Q: What is the target?

A: Sporulation initiation phosphotransferase F from Pirellulaceae, possibly just one domain of it. The site combines nonpolar side chains and charged residues on helices and neighboring loops.

Q: Here is the target sequence: MRNSEHPIMLITDDDRAFRETMAEVFARRGFEPILAANGDEAIHVAQGTTVHVALFDFHMPERTGLESISACRSLGINIPYILLTGGLDQAIATQAESVEVFSLLEKPVSIQIVTGVVKDAMASHYPWYEAGR

And the starting binder, a 66-residue minibinder: SEQEKRLEELYRRAMALLREEDKYLELMEESGDSEIREKAAEEHDFYYKLYADTYYAYKEEKRKAQ

Predicted structure:
């Protein structure tokens, strides 16, 4: 009750319905969601605002989610990244390993799984975070 | 196009089903009543199955649009 920190989450997906759905899910769980429609926008947000955890879709026009995460890490933004993909194969899994994403999830994924993974990422990175809310 | 409308409808429905899943997940997590939790878990599972089926229908329709 003394911790005034609140978790700020970046949600990046080119599909507006998905972004808004996830924003609602996480806002109800005490997160402050920040939305990005593409990788360039996500990188810009991450440079200008403190973000604690990020959710990226892999399949986006111009730049994949992995390419976007890699760019963020190259800029020194070392937060837990969670990657979603509609089509998981060994190439994507290998690339995700090399970028050190916190978790790689294949769609369709339940809300229970994605919220659990985000909470685990927060708990493992931020001592001030209290999972279970 | 009709294909694009079908794809958009399927995806919109999938997102609505995810919102239903989330509603029952919260009820399951928040309730102190075991009967309410049990019912909420059943509804959660039901809506996740519908979401998954709808998502796979979307993928199949997208594959056909190639």
């Amino acid at each position: 009750m003394r911790n005034s920190e609140h978790p700020i989450m970046l949600i990046t997906d080119d599909d507006r319905a998905f972004r808004e759905t996830m924003a609602e899910v996480f806002a109800r769980r005490g997160f402050e969601p920040i939305l990005a429609a593409n990788g360039d926008e996500a990188i810009h947000v991450a440079q200008g605002t403190t973000v604690h955890v990020a959710l990226f879709d892999f399949h986006m026009p111009e730049r994949t989610g992995l390419e976007s995460i890699s760019a963020c890490r190259s800029l020194g933004i070392n937060i837990p990244y969670i990657l979603l993909t509609g089509g998981l194969d060994q190439a994507i899994a290998t690339q995700a390993e090399s970028v050190e994403v916190f978790s790689l999830l294949e769609k369709p994924v339940s809300i229970q799984i994605v919220t659990g993974v985000v909470k685990d990422a927060m708990a493992s990175h931020y001592p001030w975070y209290e999972a279970g809310r | 196009s009709e294909q694009e409308k079908r794809l958009e409808e399927l995806y919109r429905r999938a997102m609505a089903l995810l919102r239903e899943e989330d509603k029952y997940l919260e009820l399951m997590e928040e309730s102190g009543d075991s009967e309410i939790r049990e019912k909420a878990a059943e509804e959660h599972d039901f809506y996740y199955k519908l979401y998954a089926d709808t998502y796979y229908a979307y993928k199949e329709e997208k594959r056909k649009a190639q």

How do they meet?

A: The binder's first helix lies against target F18, T21, V25 and I111, with charged residues nearby. Its second helix covers the target loop around P108. All structures and binding effects here come from computation, not measurement. Each round changes the binder and is compared with the baseline, the best design so far.

Q: Round 1 changes D to S at position 22 and M to T at position 28. Would swapping the baseline for this variant improve predicted binding?

A: No, it's a lateral move. Binder S22 still touches target I111 but gives up V25 and the salt bridges to R28 and R29. Binder E26 picks up target R29, perhaps compensating. Position 28 loses only a marginal contact.

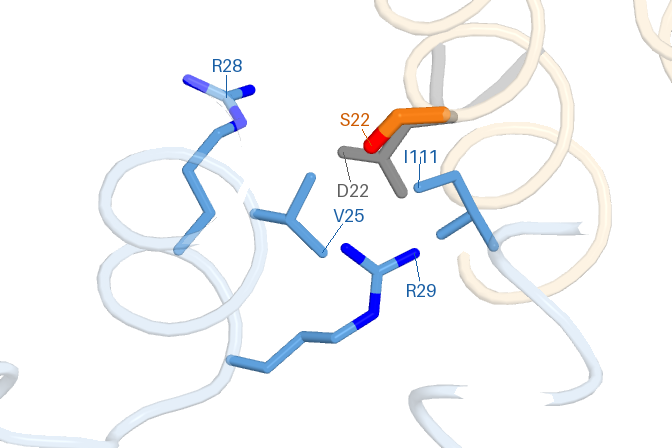
D to S at position 22 near target V25, R28, R29 and I111, with the old side chain gray, the new one orange and target residues blue. These views use one predicted model apiece and draw its polar contacts as dashes; the text counts only contacts that most of the models share.

Q: Round 2 pairs D to S at position 22 with K to F at position 59. Is that predicted to strengthen or weaken binding?

A: Neither; predicted binding stays about the same. The serine now hydrogen-bonds to target R29, and position 59 has no steady contact either way. The salt bridges of binder D22 appear dispensable.

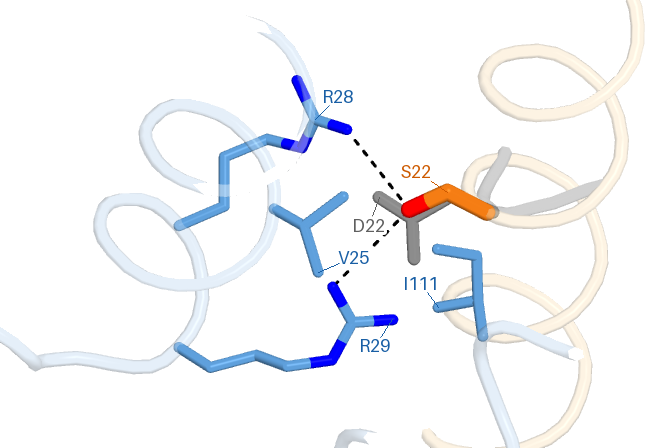
D to S at position 22, with target V25, R28, R29 and I111.

Q: Should I prioritize round 3, K to Y at position 23 and E to D at position 26?

A: Yes, predicted binding rises, and this becomes the baseline. Binder K23 grazes target R28, while Y23 has no steady contact. Binder D26 rests against R28 in place of a salt bridge. Removing a positive charge near that arginine may help, but the contacts don't explain the gain.

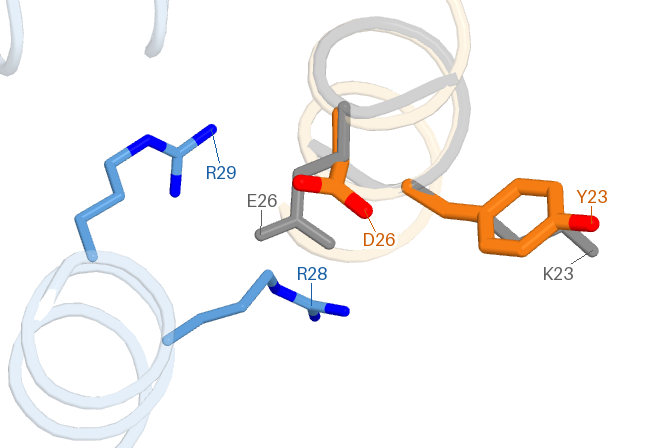
E to D at position 26 and K to Y at position 23, with target R28 and R29.

Q: Round 4 changes Q to T at position 3 and M to I at position 15. Does stronger predicted binding result?

A: Yes, and both changes carry forward. Position 3 is off the interface. Binder I15 keeps target A17 and F18 but lets go of T21, while binder L18 gains contact with F18. The compact, branched isoleucine may help this nonpolar cluster fit together, though it isn't tested alone.

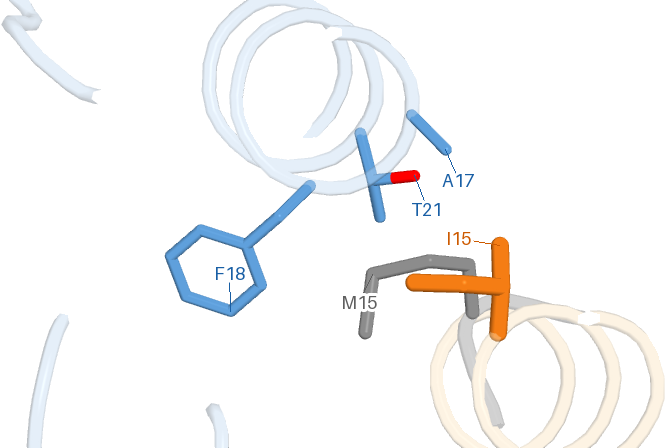
M to I at position 15, with target A17, F18 and T21.

Q: Would round 5, I to L at position 15 and Y to M at position 51, improve on the baseline?

A: No, it's a predicted setback. Binder L15 still meets target A17 and F18, and binder M51 still meets target P108, but binder L18 loses F18. Side-chain shape may matter at either position.

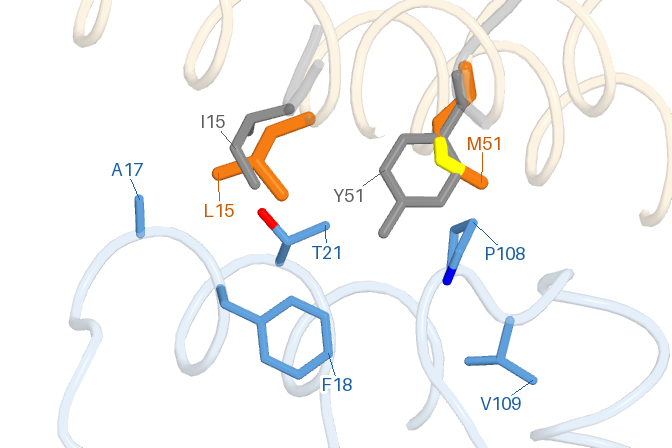
I to L at position 15 and Y to M at position 51, with target A17, F18, T21, P108 and V109.

Q: Round 6 is R to T at position 19 and Y to M at position 56. Stronger or weaker in the predictions?

A: Predicted binding weakens. Binder R19 lies along target T21, hydrogen-bonds to it and forms a salt bridge with E24. The short threonine hardly reaches T21. Binder M56 retains target P108, so position 19 is the likelier cause.

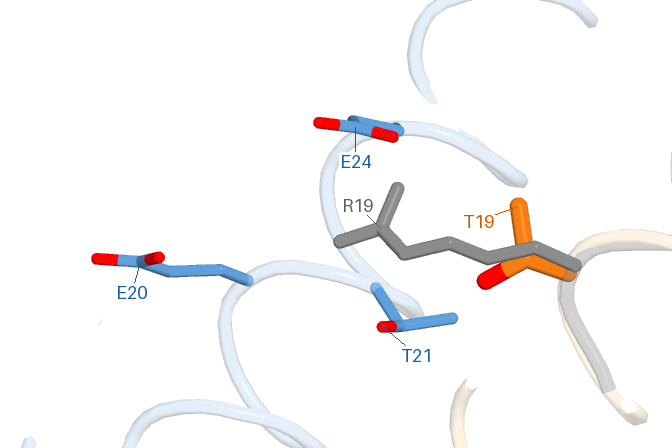
R to T at position 19, with target E20, T21 and E24.

Q: Should I prioritize round 7, I to N at position 15 and A to M at position 52?

A: No, predicted binding falls sharply. Binder N15 gains a hydrogen bond to target T21, but both it and binder L18 lose target F18. A polar amide probably covers that ring poorly. Binder M52 keeps target P108, though its bulk could also contribute.

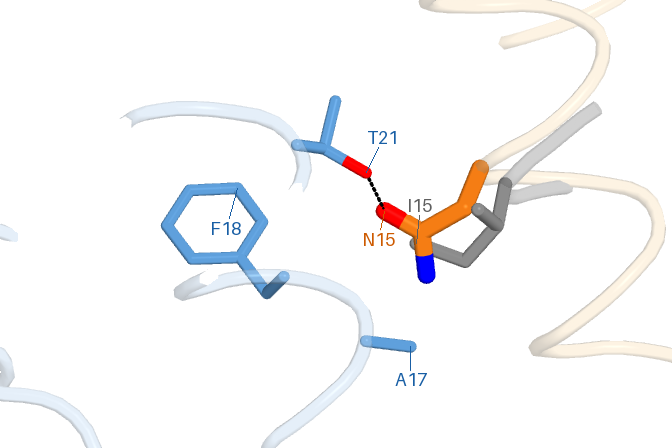
I to N at position 15, with target A17, F18 and T21.

Q: Does round 8, R to L at position 19 and E to I at position 29, bring stronger predicted binding?

A: No, it comes out much weaker. Binder L19 loses target T21 and only brushes E24. Binder I29 still touches target R133 but cannot form the glutamate's salt bridges to R29 and R133. Both changes remove a charge that complements the target.

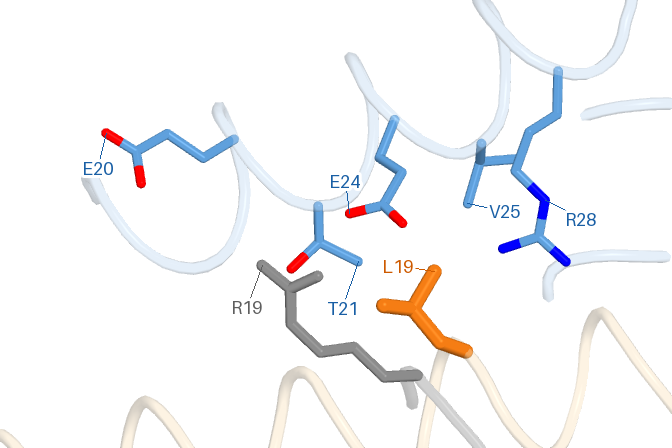
R to L at position 19, with target E20, T21, E24, V25 and R28.

Q: Round 9 changes E to D at position 21 and Y to E at position 51. Is that an improvement?

A: No, a large predicted setback. The shorter binder D21 loses target S110 and the hydrogen bond to the I111 backbone. Binder E51 takes over that bond but leaves target P108, and binder Y48 loses its hydrogen bond to the P108 backbone. The hold on this loop seems disrupted.

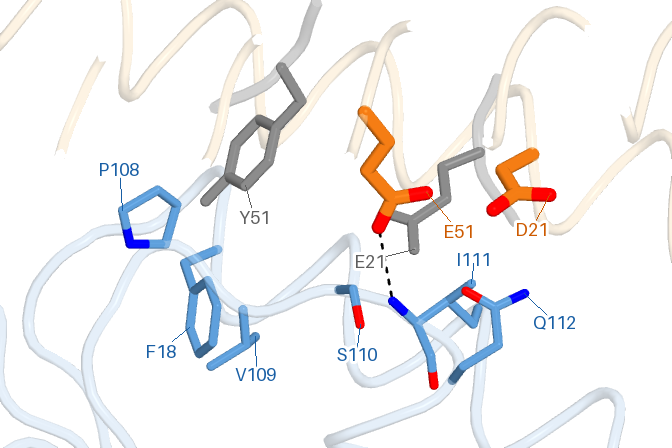
E to D at position 21 and Y to E at position 51, with target F18 and P108 through Q112.

Q: Round 10 combines E to D at position 30 with Y to E at position 51. Which way does the prediction go?

A: Toward much weaker binding. Binder D30 preserves the salt bridge to target R133, but binder E51 has no steady contact, and binder I15 and L18 both lose target F18. A carboxylate is probably a poor substitute for a ring beside this nonpolar patch.

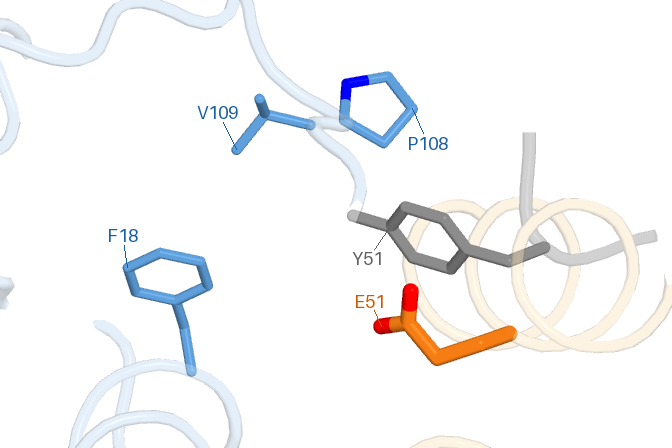
Y to E at position 51, with target F18, P108 and V109.

Q: Should I prioritize round 11, E to K at position 29 and Y to R at position 55?

A: No, predicted binding drops steeply, and the binder shifts. Binder R55 forms salt bridges with target D13 and D15, but leaves P108 and puts its charge near K107. Binder K29 loses the bridges to target R29 and R133 and approaches K119. Repulsion and lost packing plausibly outweigh the new pairs.

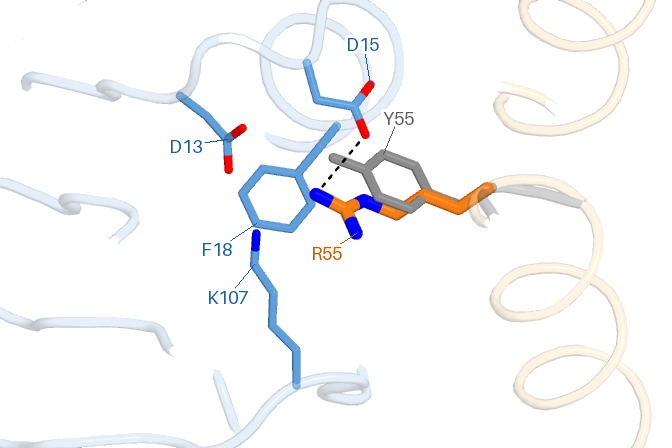
Y to R at position 55, with the old binder laid onto the new pose, near target D13, D15, F18 and K107.

Q: Does round 12, L to K at position 18 and R to Q at position 19, strengthen predicted binding?

A: No, it weakens greatly, and the binder has no reliable placement. In the baseline, binder L18 sits against target F18, T21 and I111, where burying a charge is probably costly. Glutamine also removes the positive charge facing target E24.

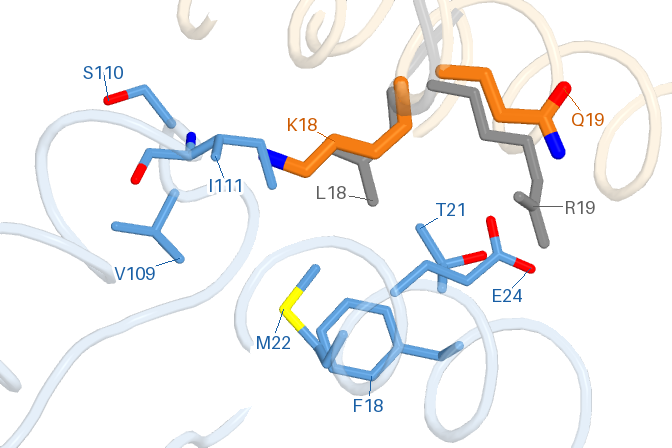
L to K at position 18 and R to Q at position 19, laid onto the earlier pose, with target F18, T21, E24 and I111.

Q: Would round 13, R to K at position 19 and K to E at position 59, improve on the baseline?

A: No, the prediction is about level. Binder K19 still lies on target T21, without the hydrogen bond or the E24 salt bridge. Binder E59 drops a hydrogen bond to the target G86 backbone. A long, positive side chain at 19 may matter more than those particular bonds.

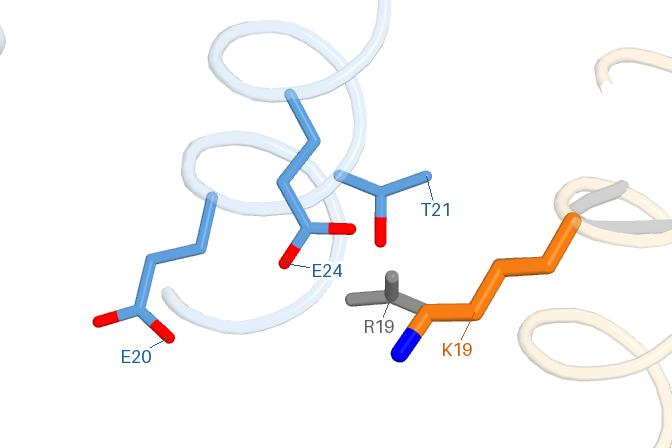
R to K at position 19, with target E20, T21 and E24.

Q: Round 14 is Y to D at position 23 and Y to M at position 51. Stronger or weaker?

A: Predicted to be weaker, even though binder D23 gains a salt bridge with target R28 and binder M51 keeps target P108. Both methionine variants at 51 do worse, suggesting that a flexible chain covers the proline less well than tyrosine.

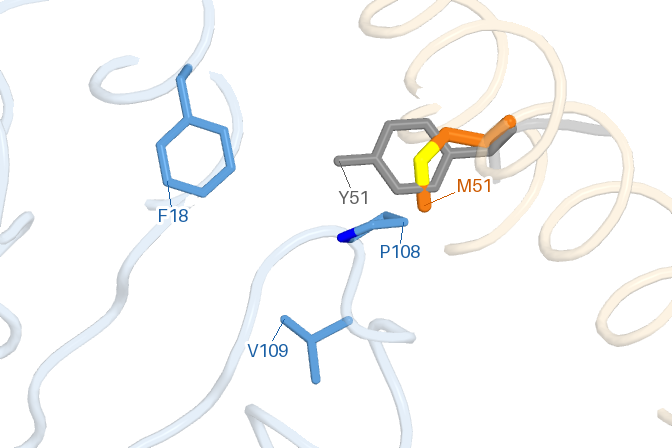
Y to M at position 51, with target F18, P108 and V109.

Q: Should I prioritize round 15, Y to F at position 23 and Y to P at position 48?

A: No particular reason to; predicted binding is about unchanged. Position 23 just grazes target R28 either way. Binder P48 keeps target S110 but loses V109 and the hydrogen bond to the P108 backbone. Binder E21 gains a bond to the target Q112 backbone, but the tolerance is surprising, since proline usually disturbs helices.

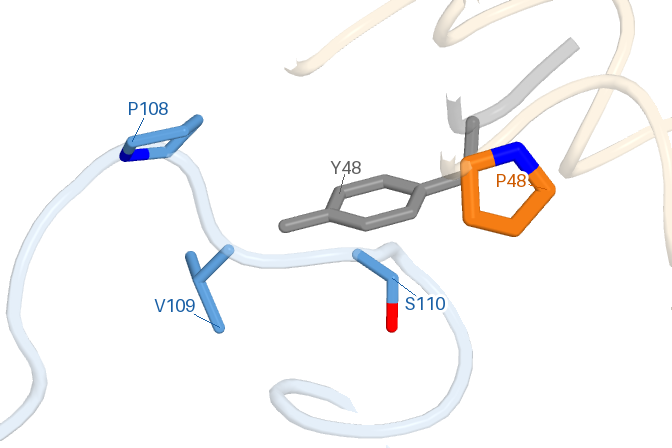
Y to P at position 48, with target P108, V109 and S110.

Q: Does round 16, E to N at position 30 and H to K at position 44, give stronger predicted binding?

A: Yes, and it becomes the baseline. Binder K44 keeps the histidine's contact with target Q112 and adds a hydrogen bond, while binder E21 bonds to the Q112 backbone. These may outweigh the salt bridge to target R133 that binder N30 gives up.

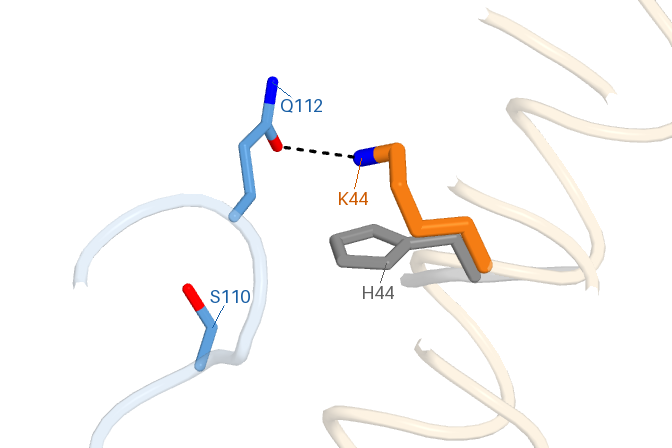
H to K at position 44, with target S110 and Q112.

Q: Would round 17, E to R at position 21 and Y to F at position 55, be an improvement?

A: No, a major predicted setback, with no dependable binding position. Binder E21 accepts hydrogen bonds from the target I111 and Q112 backbone, which arginine's side chain cannot do. That seems likelier to matter than losing the hydroxyl of binder Y55, whose ring lies on target K107 and P108.

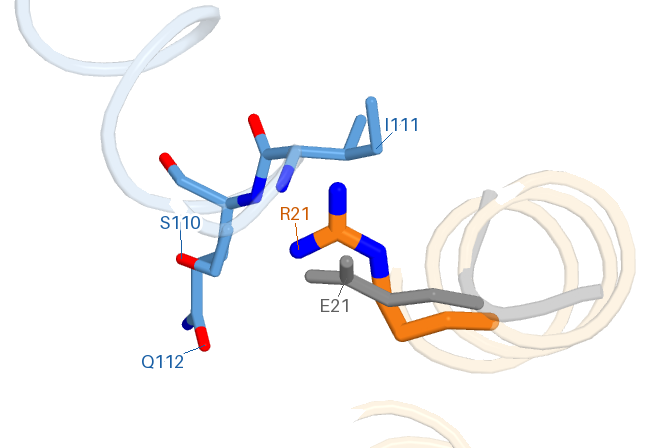
E to R at position 21, laid onto the earlier pose, with target S110, I111 and Q112.

Q: Round 18 changes S to E at position 34 and K to R at position 49. Does binding strengthen or weaken in the predictions?

A: Neither; it is predicted to stay much the same. Both positions lie on the binder's second helix, without steady target contact before or after.

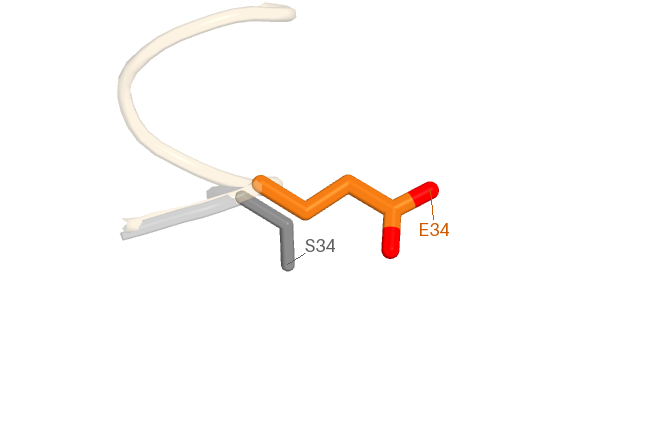
S to E at position 34, with no target residue close enough to draw.

Q: Should I prioritize round 19, Y to F at position 51 and Y to N at position 55?

A: No, predicted binding falls a long way. Both binder positions lose target P108, and N55 also leaves K107, only skimming D15. Contacts along the binder's first helix loosen too. The two tyrosines may brace the interface together, though their roles aren't separated here.

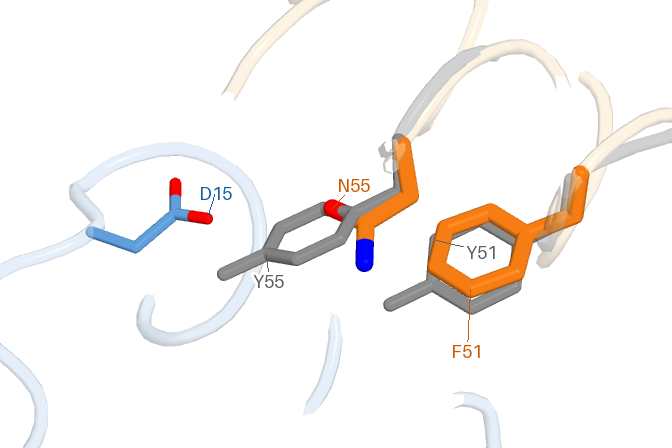
Y to N at position 55 and Y to F at position 51, with the old binder laid onto the new pose, near target D15.

Q: Which design is best overall?

A: The round 16 design, which also carries the changes from rounds 3 and 4. It is predicted to bind far better than the start, with a confidently modelled interface.

Its sequence: SETEKRLEELYRRAIALLREEDYYLDLMENSGDSEIREKAAEEKDFYYKLYADTYYAYKEEKRKAQ

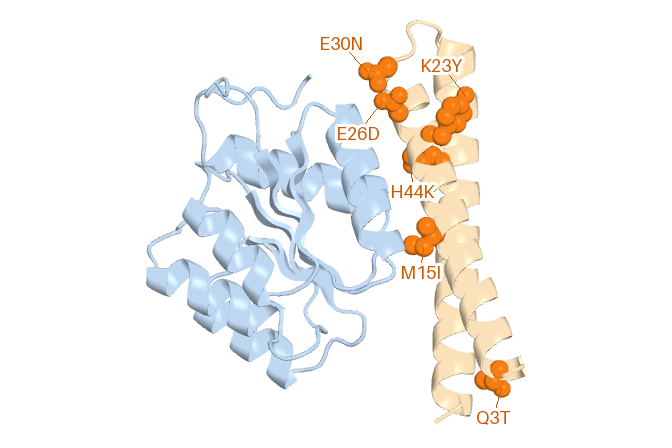
The final complex, with the target pale blue, the binder pale orange and side chains that differ from the start as orange spheres.

Q: What does this target want from a binder?

A: With changes made in pairs, individual roles remain inferences. The predictions favor nonpolar binder I15 and L18 against target F18, and tyrosines at 51 and 55 over target P108. They favor binder E21 reaching the target I111 and Q112 backbone, K44 bonding to Q112, and arginine or lysine at 19 along target T21. Binder D26 beside target R28 and an acidic residue at 29 near the target's arginines also look worth keeping, while positions 22, 34, 48, 49 and 59 tolerate the changes tried.

The predictions argue against polar or charged side chains at binder positions 15 and 18, losing the tyrosines at 51 or 55, shortening or reversing the charge of E21, and trading close packing for a new salt bridge.